# Mutating a minibinder against a DUF4189 domain-containing protein

Target, a DUF4189 domain-containing protein: MQKTILTLFLLSFMNIAVAEEGCPAGQIPAQAGGGPASCGPIPQGYYKNNSPRPTGKWIKTWGAIALGTIDGVPNYGVPTGLPSEASAKKEAIARCTKLGADNCHVVATYRNQCTAIGEPQSNGRPNPDGYVQFARQPGKENAIKESLESCERRNPTMQCKVIYSACSEPIFQGF

Starting binder, 80 residues: NDEDRKKFDEFSDELFEELEDDLGIVLTISQQEILFEWLKEQAAEYDSALEFVEKNKDDEEFKNEFYSYFLKNVMPADYQ

A model of the two together, with the target as the first chain:
Amino acid sequence: MQKTILTLFLLSFMNIAVAEEGCPAGQIPAQAGGGPASCGPIPQGYYKNNSPRPTGKWIKTWGAIALGTIDGVPNYGVPTGLPSEASAKKEAIARCTKLGADNCHVVATYRNQCTAIGEPQSNGRPNPDGYVQFARQPGKENAIKESLESCERRNPTMQCKVIYSACSEPIFQGF
Amino acid sequence: NDEDRKKFDEFSDELFEELEDDLGIVLTISQQEILFEWLKEQAAEYDSALEFVEKNKDDEEFKNEFYSYFLKNVMPADYQ
């Protein structure tokens, strides 16, 4: 009991320095016409409404991957930066078809993220018996790593190579 | 472990979407990459990514910690 009393006395001054401006995560100081400082939830649109007059808005964009073949060798249409999933799919097929590839079809779409293609190879060439892998990840390096690792897991007897990576960045559309 | 990775990715996607909706913003690729690395660091303290997700997916304190991390370390002052 005496040891506990001594410890509490030494620590009591450390508890006085509570950060009053530190709101819990997900909250900001309430702003009530000179009222006492308190915390409240972040209002919807808070950062948009409290910024200088907006001159435009950020718009997420789409990318897609279409896969086709030329004499059994995979070929790809890989657009990014398109305004809709439908337009990204259409452009992916169009680019794949322009290469002269047969059976062009969409194998992936992604929005405001990154992609990569992990291709199973033998003797430095695509192996038609392998399973091509596609990743979608928040970052380019993450997509590259995931596509390579997935390719290696699915094709343990082949050498995998990342042959493509890209991100579909948001664009600023001025008013 | 494919199941763990899928569950982790779904959880991160849900957190990003909620953050964007709640704040009325669009996350850049760079911002998402930074947030994703932070989530991986948090998950590393658990026995598995699945355990991390199951313990935190309904935890309001974790969600608030995620939002605080974004506001302090990821959202630059040039949003002013």
């Amino acid at each position: 009991m005496q040891k506990t009393i001594l410890t509490l006395f030494l620590l009591s001054f450390m508890n006085i320095a509570v950060a009053e401006e530190g709101c819990p995560a997900g909250q900001i100081p309430a702003q009530a016409g000179g009222g006492p400082a308190s915390c409240g939830p972040i209002p919807q649109g808070y950062y948009k409404n409290n910024s200088p007059r907006p001159t435009g808005k950020w718009i997420k964009t789409w990318g897609a991957i279409a896969l086709g073949t030329i004499d059994g060798v995979p070929n790809y249409g890989v657009p990014t930066g398109l305004p809709s999933e439908a337009s990204a799919k259409k452009e992916a097929i169009a680019r794949c078809t322009k290469l002269g590839a047969d059976n062009c079809h969409v194998v992936a779409t992604y929005r405001n993220q990154c992609t990569a293609i992990g291709e199973p190879q033998s003797n430095g060439r695509p192996n038609p018996d392998g399973y091509v892998q596609f990743a979608r990840q928040p970052g380019k390096e993450n997509a590259i790593k995931e596509s390579l690792e997935s390719c290696e897991r699915r094709n343990p007897t082949m050498q995998c190579k990342v042959i493509y990576s890209a991100c579909s960045e948001p664009i600023f559309q001025g008013f | 472990n494919d199941e763990d990775r899928k569950k982790f990715d779904e959880f991160s996607d849900e957190l990003f979407e909620e953050l964007e909706d709640d704040l009325g913003i669009v996350l850049t690729i760079s911002q998402q990459e930074i947030l994703f690395e932070w989530l991986k660091e948090q998950a590393a303290e658990y026995d598995s990514a699945l355990e991390f997700v199951e313990k935190n997916k309904d935890d309001e304190e974790f969600k608030n910690e995620f939002y605080s991390y974004f506001l302090k370390n990821v959202m630059p002052a040039d949003y002013q």

The binder's helix 1 runs past target Arg153, Glu146, Gln137 and Lys60. The following loop and helix 2 cover target Trp58, Asn112 to Cys114 and Pro138 to Asn142, while helix 4 meets target Ala25 and Tyr47.

All structures and outcomes here are computed, and none has been checked by experiment. Each design adds mutations to the incumbent, the best binder so far, and is compared with it.

## Helices 1 and 4 and the loop beside target Trp58

Design 1 changes Asp9 to Ser, Glu65 to Phe and Leu71 to Phe, and is predicted to weaken binding greatly. The short Ser9 loses the hydrogen bond to target Gln137. As the binder shifts, Phe71 lies against target Gly26 and Ile42, whereas leucine met Tyr47. Position 65 makes no stable contact either way. The starting binder stays.

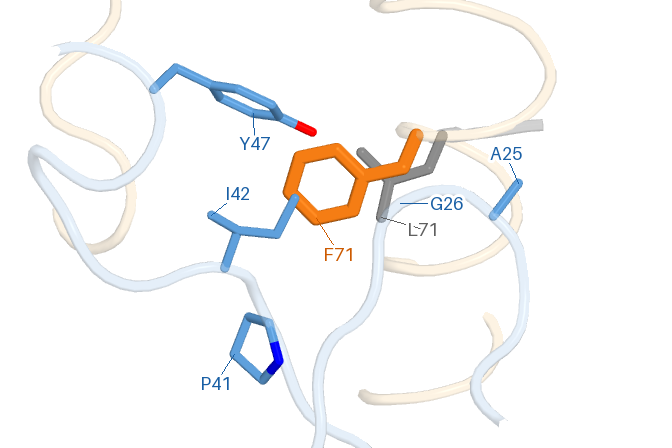
Leu71 to Phe near target Gly26, Ile42 and Tyr47, with the old side chain gray, the new one orange and target residues blue. These views use one predicted model apiece and draw its polar contacts as dashes; the description keeps to bonds found in a majority of the models.

Design 2 makes Asp13 to Asn, Glu14 to Lys and Thr28 to Leu. Computed binding goes up. Thr28 only grazed target Pro170, but Leu28 rests on target Trp58, a plausible gain from pairing a nonpolar side chain with an aromatic ring. Asn13 keeps the hydrogen bond to target Gln113, and position 14 stays off the interface. No mutation can be credited alone, and all three enter the incumbent.

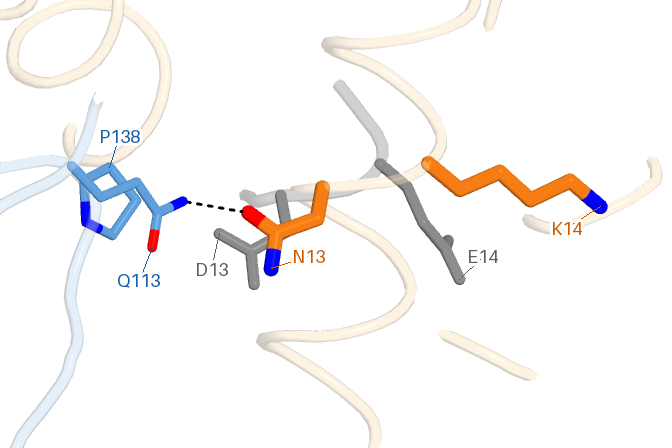
Asp13 to Asn and Glu14 to Lys, with target Gln113 and Pro138.

Design 3, with Glu17 to Asp, Asp59 to Ser and Ser68 to Asp, is predicted to be helpful. Asp68 touches target Ala25, which Ser68 no longer reached in the incumbent. Positions 17 and 59 make no lasting contact. The binder resettles, gaining a backbone hydrogen bond from Glu33 to target Pro138 while Val26 leaves target Pro170. This becomes the incumbent.

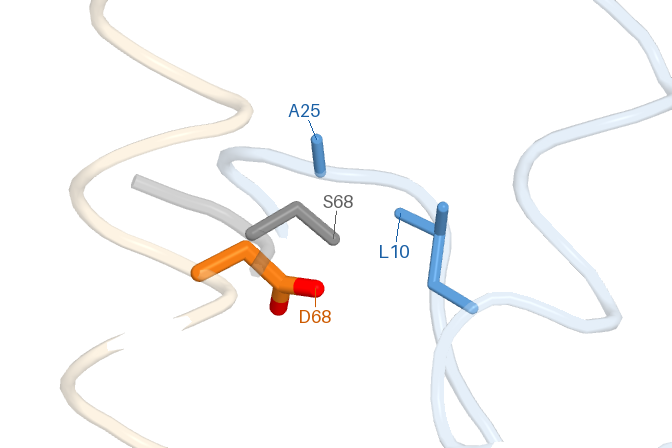
Ser68 to Asp, with target Leu10 and Ala25.

## The faces of helices 1 and 2

Design 4 combines Gln32 to Asn, Glu33 to Lys and Glu61 to Lys, and is far less likely to bind, by the model. No reliable complex emerges, so only the old contacts offer clues. Gln32 hydrogen-bonded to target Asn112 and Gln113, Glu33 lay along target Pro138 to Lys140, and Glu61 had no partner. Shortening one side chain and reversing its neighbor's charge may disrupt this patch.

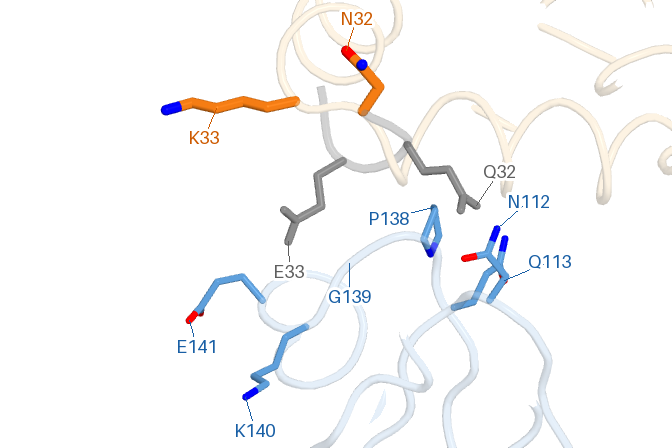
Gln32 to Asn and Glu33 to Lys, overlaid on the earlier pose beside target Asn112, Gln113 and Pro138 to Glu141.

For design 5, Asn1 to Asp, Arg5 to Lys and Glu41 to Lys, the predicted effect is negative. Lys5 keeps arginine's salt bridge to target Glu146 and adds one to target Glu149, while positions 1 and 41 remain uninvolved. However, the binder moves, separating Gln32 from target Gln113 and Asp68 from target Ala25. An added salt bridge does not guarantee a better interface, and the incumbent stays.

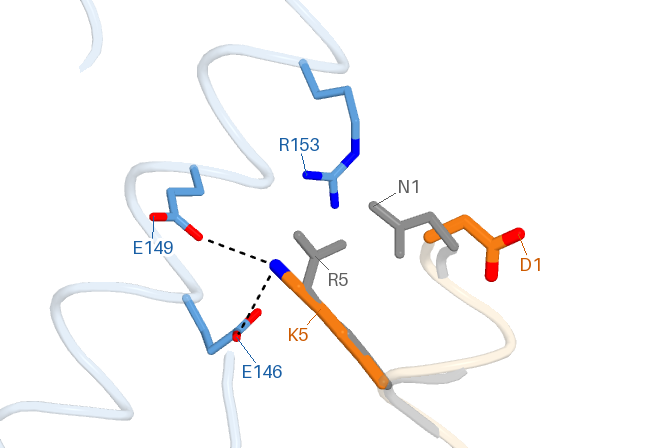
Arg5 to Lys and Asn1 to Asp near target Glu146, Glu149 and Arg153, with the old binder overlaid on the new pose.

Design 6 brings Asp9 to Gln, Gly24 to Thr and Tyr79 to Phe. Computed binding drops sharply, and the model cannot place the binder with confidence. Asp9 had bonded to target Gln137, while Gly24 and Tyr79 only brushed the target. As in design 1, replacing Asp9 may be costly, though threonine could also strain the loop at position 24.

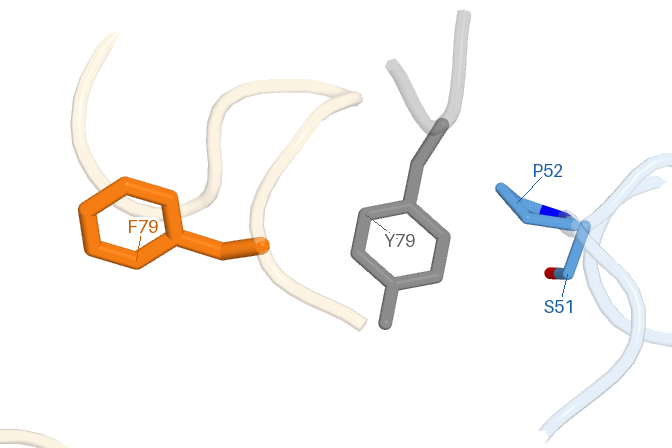
Tyr79 to Phe, overlaid on the earlier pose near target Ser51 and Pro52.

Design 7 changes Phe36 to Met, Glu61 to Asp and Asp68 back to Ser, and is predicted to be harmful. The Phe36 ring spanned target Pro138 and Asn142, but flexible methionine holds only Pro138. Ser68 lets go of target Ala25, and position 61 remains free. The bonds from Gln32 to target Gln113 and Glu33 to target Pro138 also disappear. Nothing carries forward.

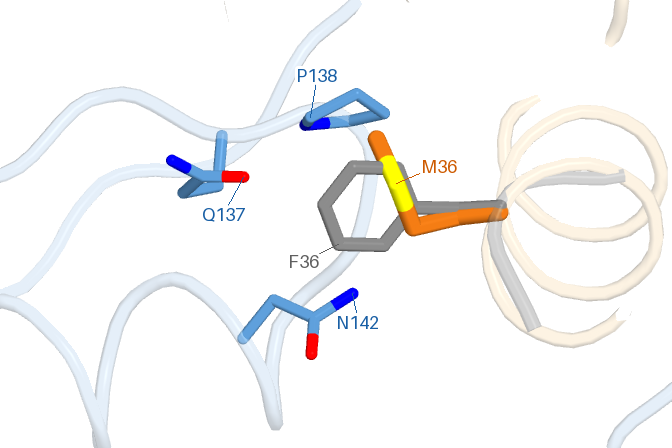
Phe36 to Met near target Gln137, Pro138 and Asn142, with the old binder overlaid on the new pose.

Design 8 has Glu18 to Gln, Gln32 to Lys and Val74 to Ala. It is predicted to be harmless, though no real improvement, so the incumbent stands. Lys32 keeps the hydrogen bond to the backbone of target Asn112 but gives up target Gln113 and Pro138. Positions 18 and 74 have no steady partners. Val26 and Leu28 now reach target Pro170, perhaps offsetting those losses and the broken bonds at Asn13 and Glu33.

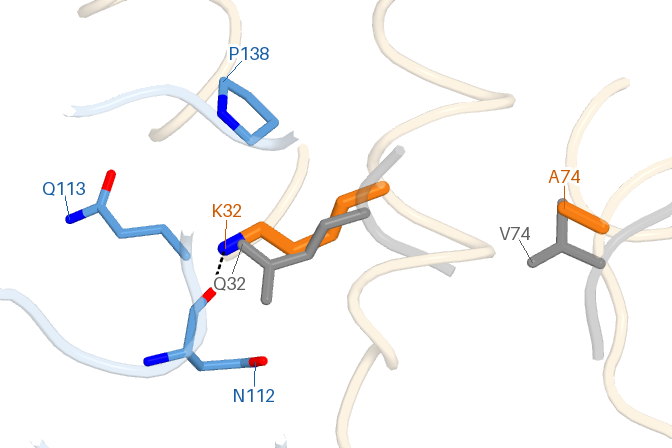
Gln32 to Lys and Val74 to Ala, with target Asn112, Gln113 and Pro138.

With Glu20 to Tyr, Gly24 to Ser and Glu33 to Thr, design 9 is much less likely to bind, by the model. Neutral tyrosine forfeits the salt bridge to target Lys60. Thr33 only skims the loop where glutamate bonded to the backbones of target Pro138 and Lys140, and Lys40 loses target Asn142. Ser24, like glycine, scarcely meets target Lys48. Either lost glutamate could account for the rejection.

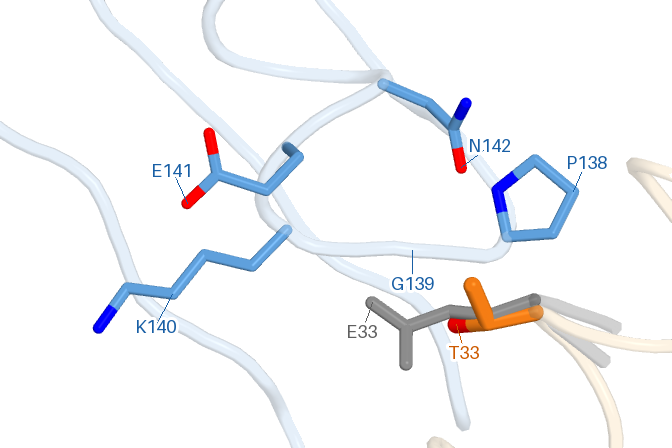
Glu33 to Thr beside target Pro138 to Asn142.

Design 10 makes Phe16 to Leu, Glu33 to Tyr and Glu60 to Leu, and the predicted effect is strongly negative. Leu16 hardly reaches target Pro138, which phenylalanine covered. Tyr33 still touches target Gly139 but lacks glutamate's hydrogen bonds. Binder position 60 stays unengaged, and both Leu23 and Leu71 slip off target Tyr47. The incumbent is kept.

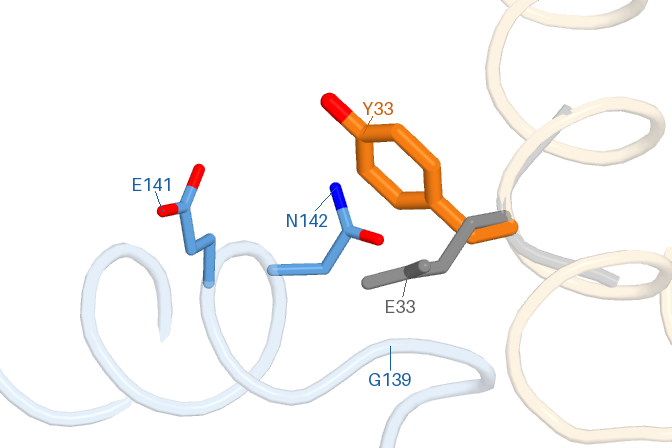
Glu33 to Tyr near target Gly139, Glu141 and Asn142, with the old binder overlaid on the new pose.

## Around target Pro138, Tyr47 and Trp58

Design 11, carrying Phe36 to Leu, Asn64 to Phe and Asp78 to Asn, is predicted to weaken binding severely. Leu36 keeps target Asn142 but loses Pro138, the reverse of methionine, suggesting that the ring is needed to span both. Bulky Phe64 trades target Ala25 and Gly26 for Gln27, Cys39 and Gly40. Asn78 loses a faint touch on target Pro52. These mutations are dropped.

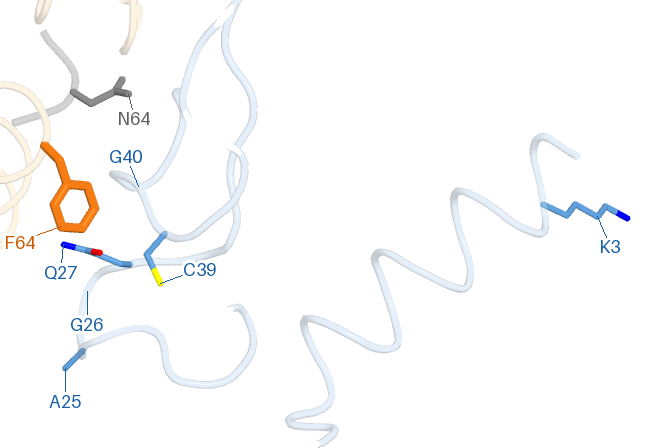
Asn64 to Phe among target Ala25, Gly26, Gln27, Cys39 and Gly40.

In design 12, Arg5 to Leu, Phe16 to Asn and Tyr79 to Phe send computed binding far down. Leucine cannot form a salt bridge with target Glu146, and small, polar Asn16 leaves target Pro138 altogether. Phe79 drifts from the edge of target Ser51 and Pro52 to graze Tyr47. The losses on helix 1 seem the likelier cause, and the incumbent remains.

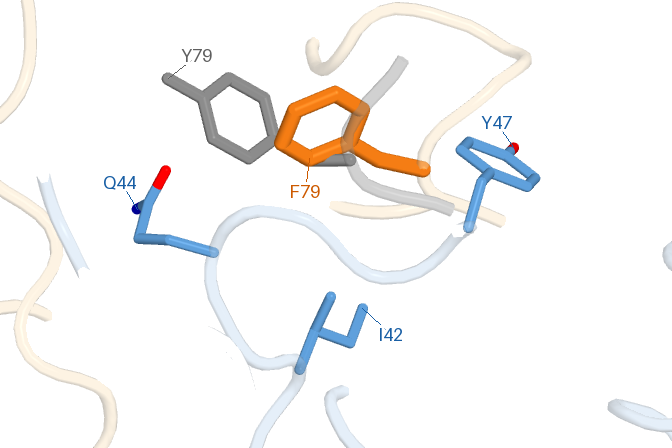
Tyr79 to Phe near target Ile42, Gln44 and Tyr47, with the old binder overlaid on the new pose.

Design 13 changes Glu37 to Thr, Glu65 to Tyr and Asp78 to Val, and is predicted to be harmful. The old residues only brushed target Asn142, Ala25 and Pro52, respectively, and of the new ones just Val78 grazes the target, at Tyr47. These slight contacts explain little. The cost may come from the binder moving, which takes Leu23 and Leu71 off target Tyr47. The design is set aside.

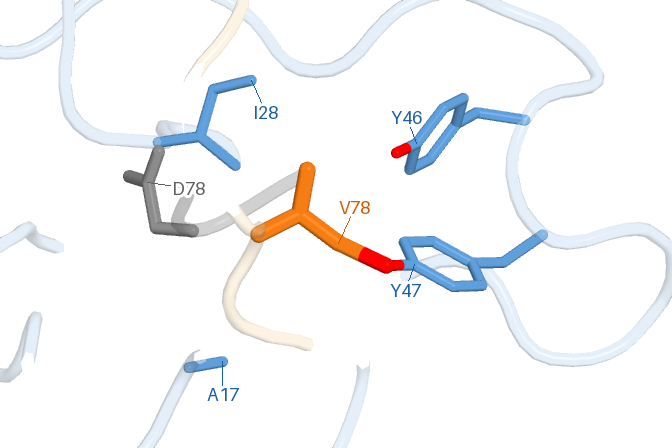
Asp78 to Val near target Ile28, Tyr46 and Tyr47, with the old binder overlaid on the new pose.

Design 14 combines Arg5 to Leu, Leu23 to Glu and Glu37 to Gln, and is far less likely to bind, by the model. The salt bridge to target Glu146 is gone again. Charged Glu23 abandons target Tyr47, whose ring presumably suits leucine better. Gln37 remains marginal at target Asn142. The incumbent holds.

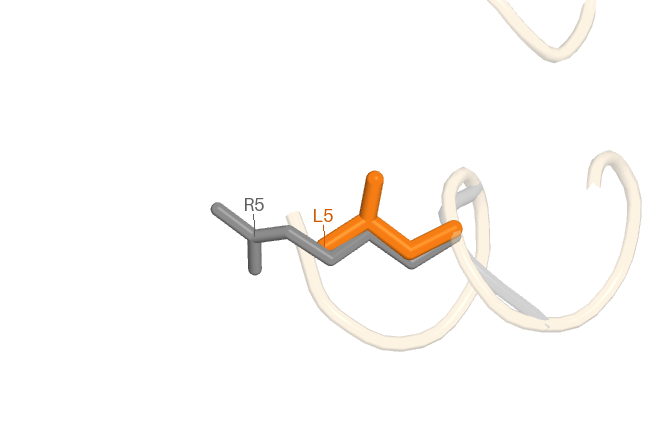
Arg5 to Leu, with the old binder overlaid on the new pose and no target residue close enough to draw.

For design 15, Glu20 to Ala, Leu28 to Tyr and Glu60 to Phe, computed binding falls steeply, leaving no trustworthy arrangement to inspect. Alanine removes the charge that paired with target Lys60, and tyrosine may be too large for leucine's place on target Trp58. Binder Glu60 had no stable contact to lose.

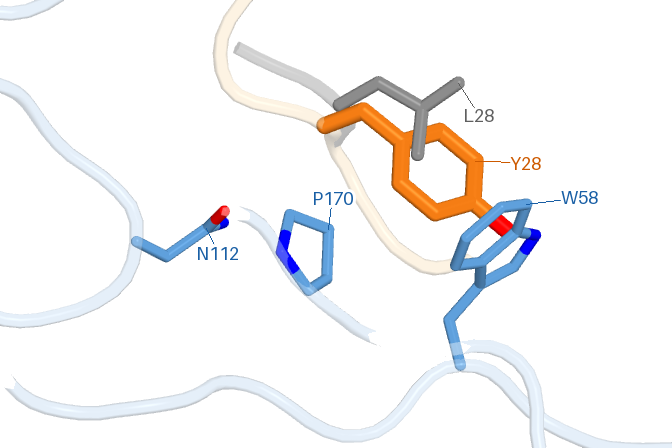
Leu28 to Tyr, overlaid on the earlier pose near target Trp58, Asn112 and Pro170.

## What this target wants

Design 3 is the best overall, with a confidently modelled interface and better predicted binding than the start. It carries Asp13 to Asn, Glu14 to Lys, Glu17 to Asp, Thr28 to Leu, Asp59 to Ser and Ser68 to Asp.

Final binder: NDEDRKKFDEFSNKLFDELEDDLGIVLLISQQEILFEWLKEQAAEYDSALEFVEKNKDSEEFKNEFYDYFLKNVMPADYQ

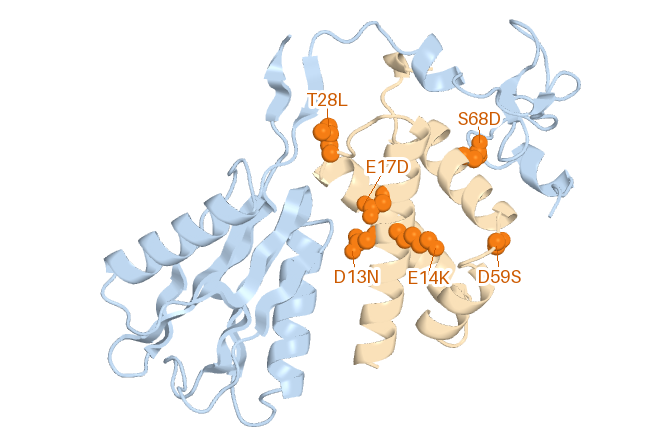
The final complex, with the target pale blue, the binder pale orange and side chains that differ from the start as orange spheres.

Since mutations came in groups, each preference is an inference. The predictions favor phenylalanines at binder positions 16 and 36 around target Pro138, leucines at 23 and 71 on target Tyr47, and leucine at 28 on target Trp58. Binder Ile29 sits in the middle of the site but is never varied.

Among polar contacts, they favor Arg5 opposite target Glu146, Asp9 at target Gln137, Glu20 opposite target Lys60 and Glu33 along target Pro138 to Lys140. Asp68 beside target Ala25 also accompanies better results than serine. Position 32 accepts glutamine or lysine, both long enough to bond to the backbone of target Asn112.

The predictions argue against shrinking either phenylalanine, neutralizing those charged residues, or putting bulky rings at binder positions 28, 64 and 71. Even mutations at the rim deserve care, because they can move the binder off contacts elsewhere.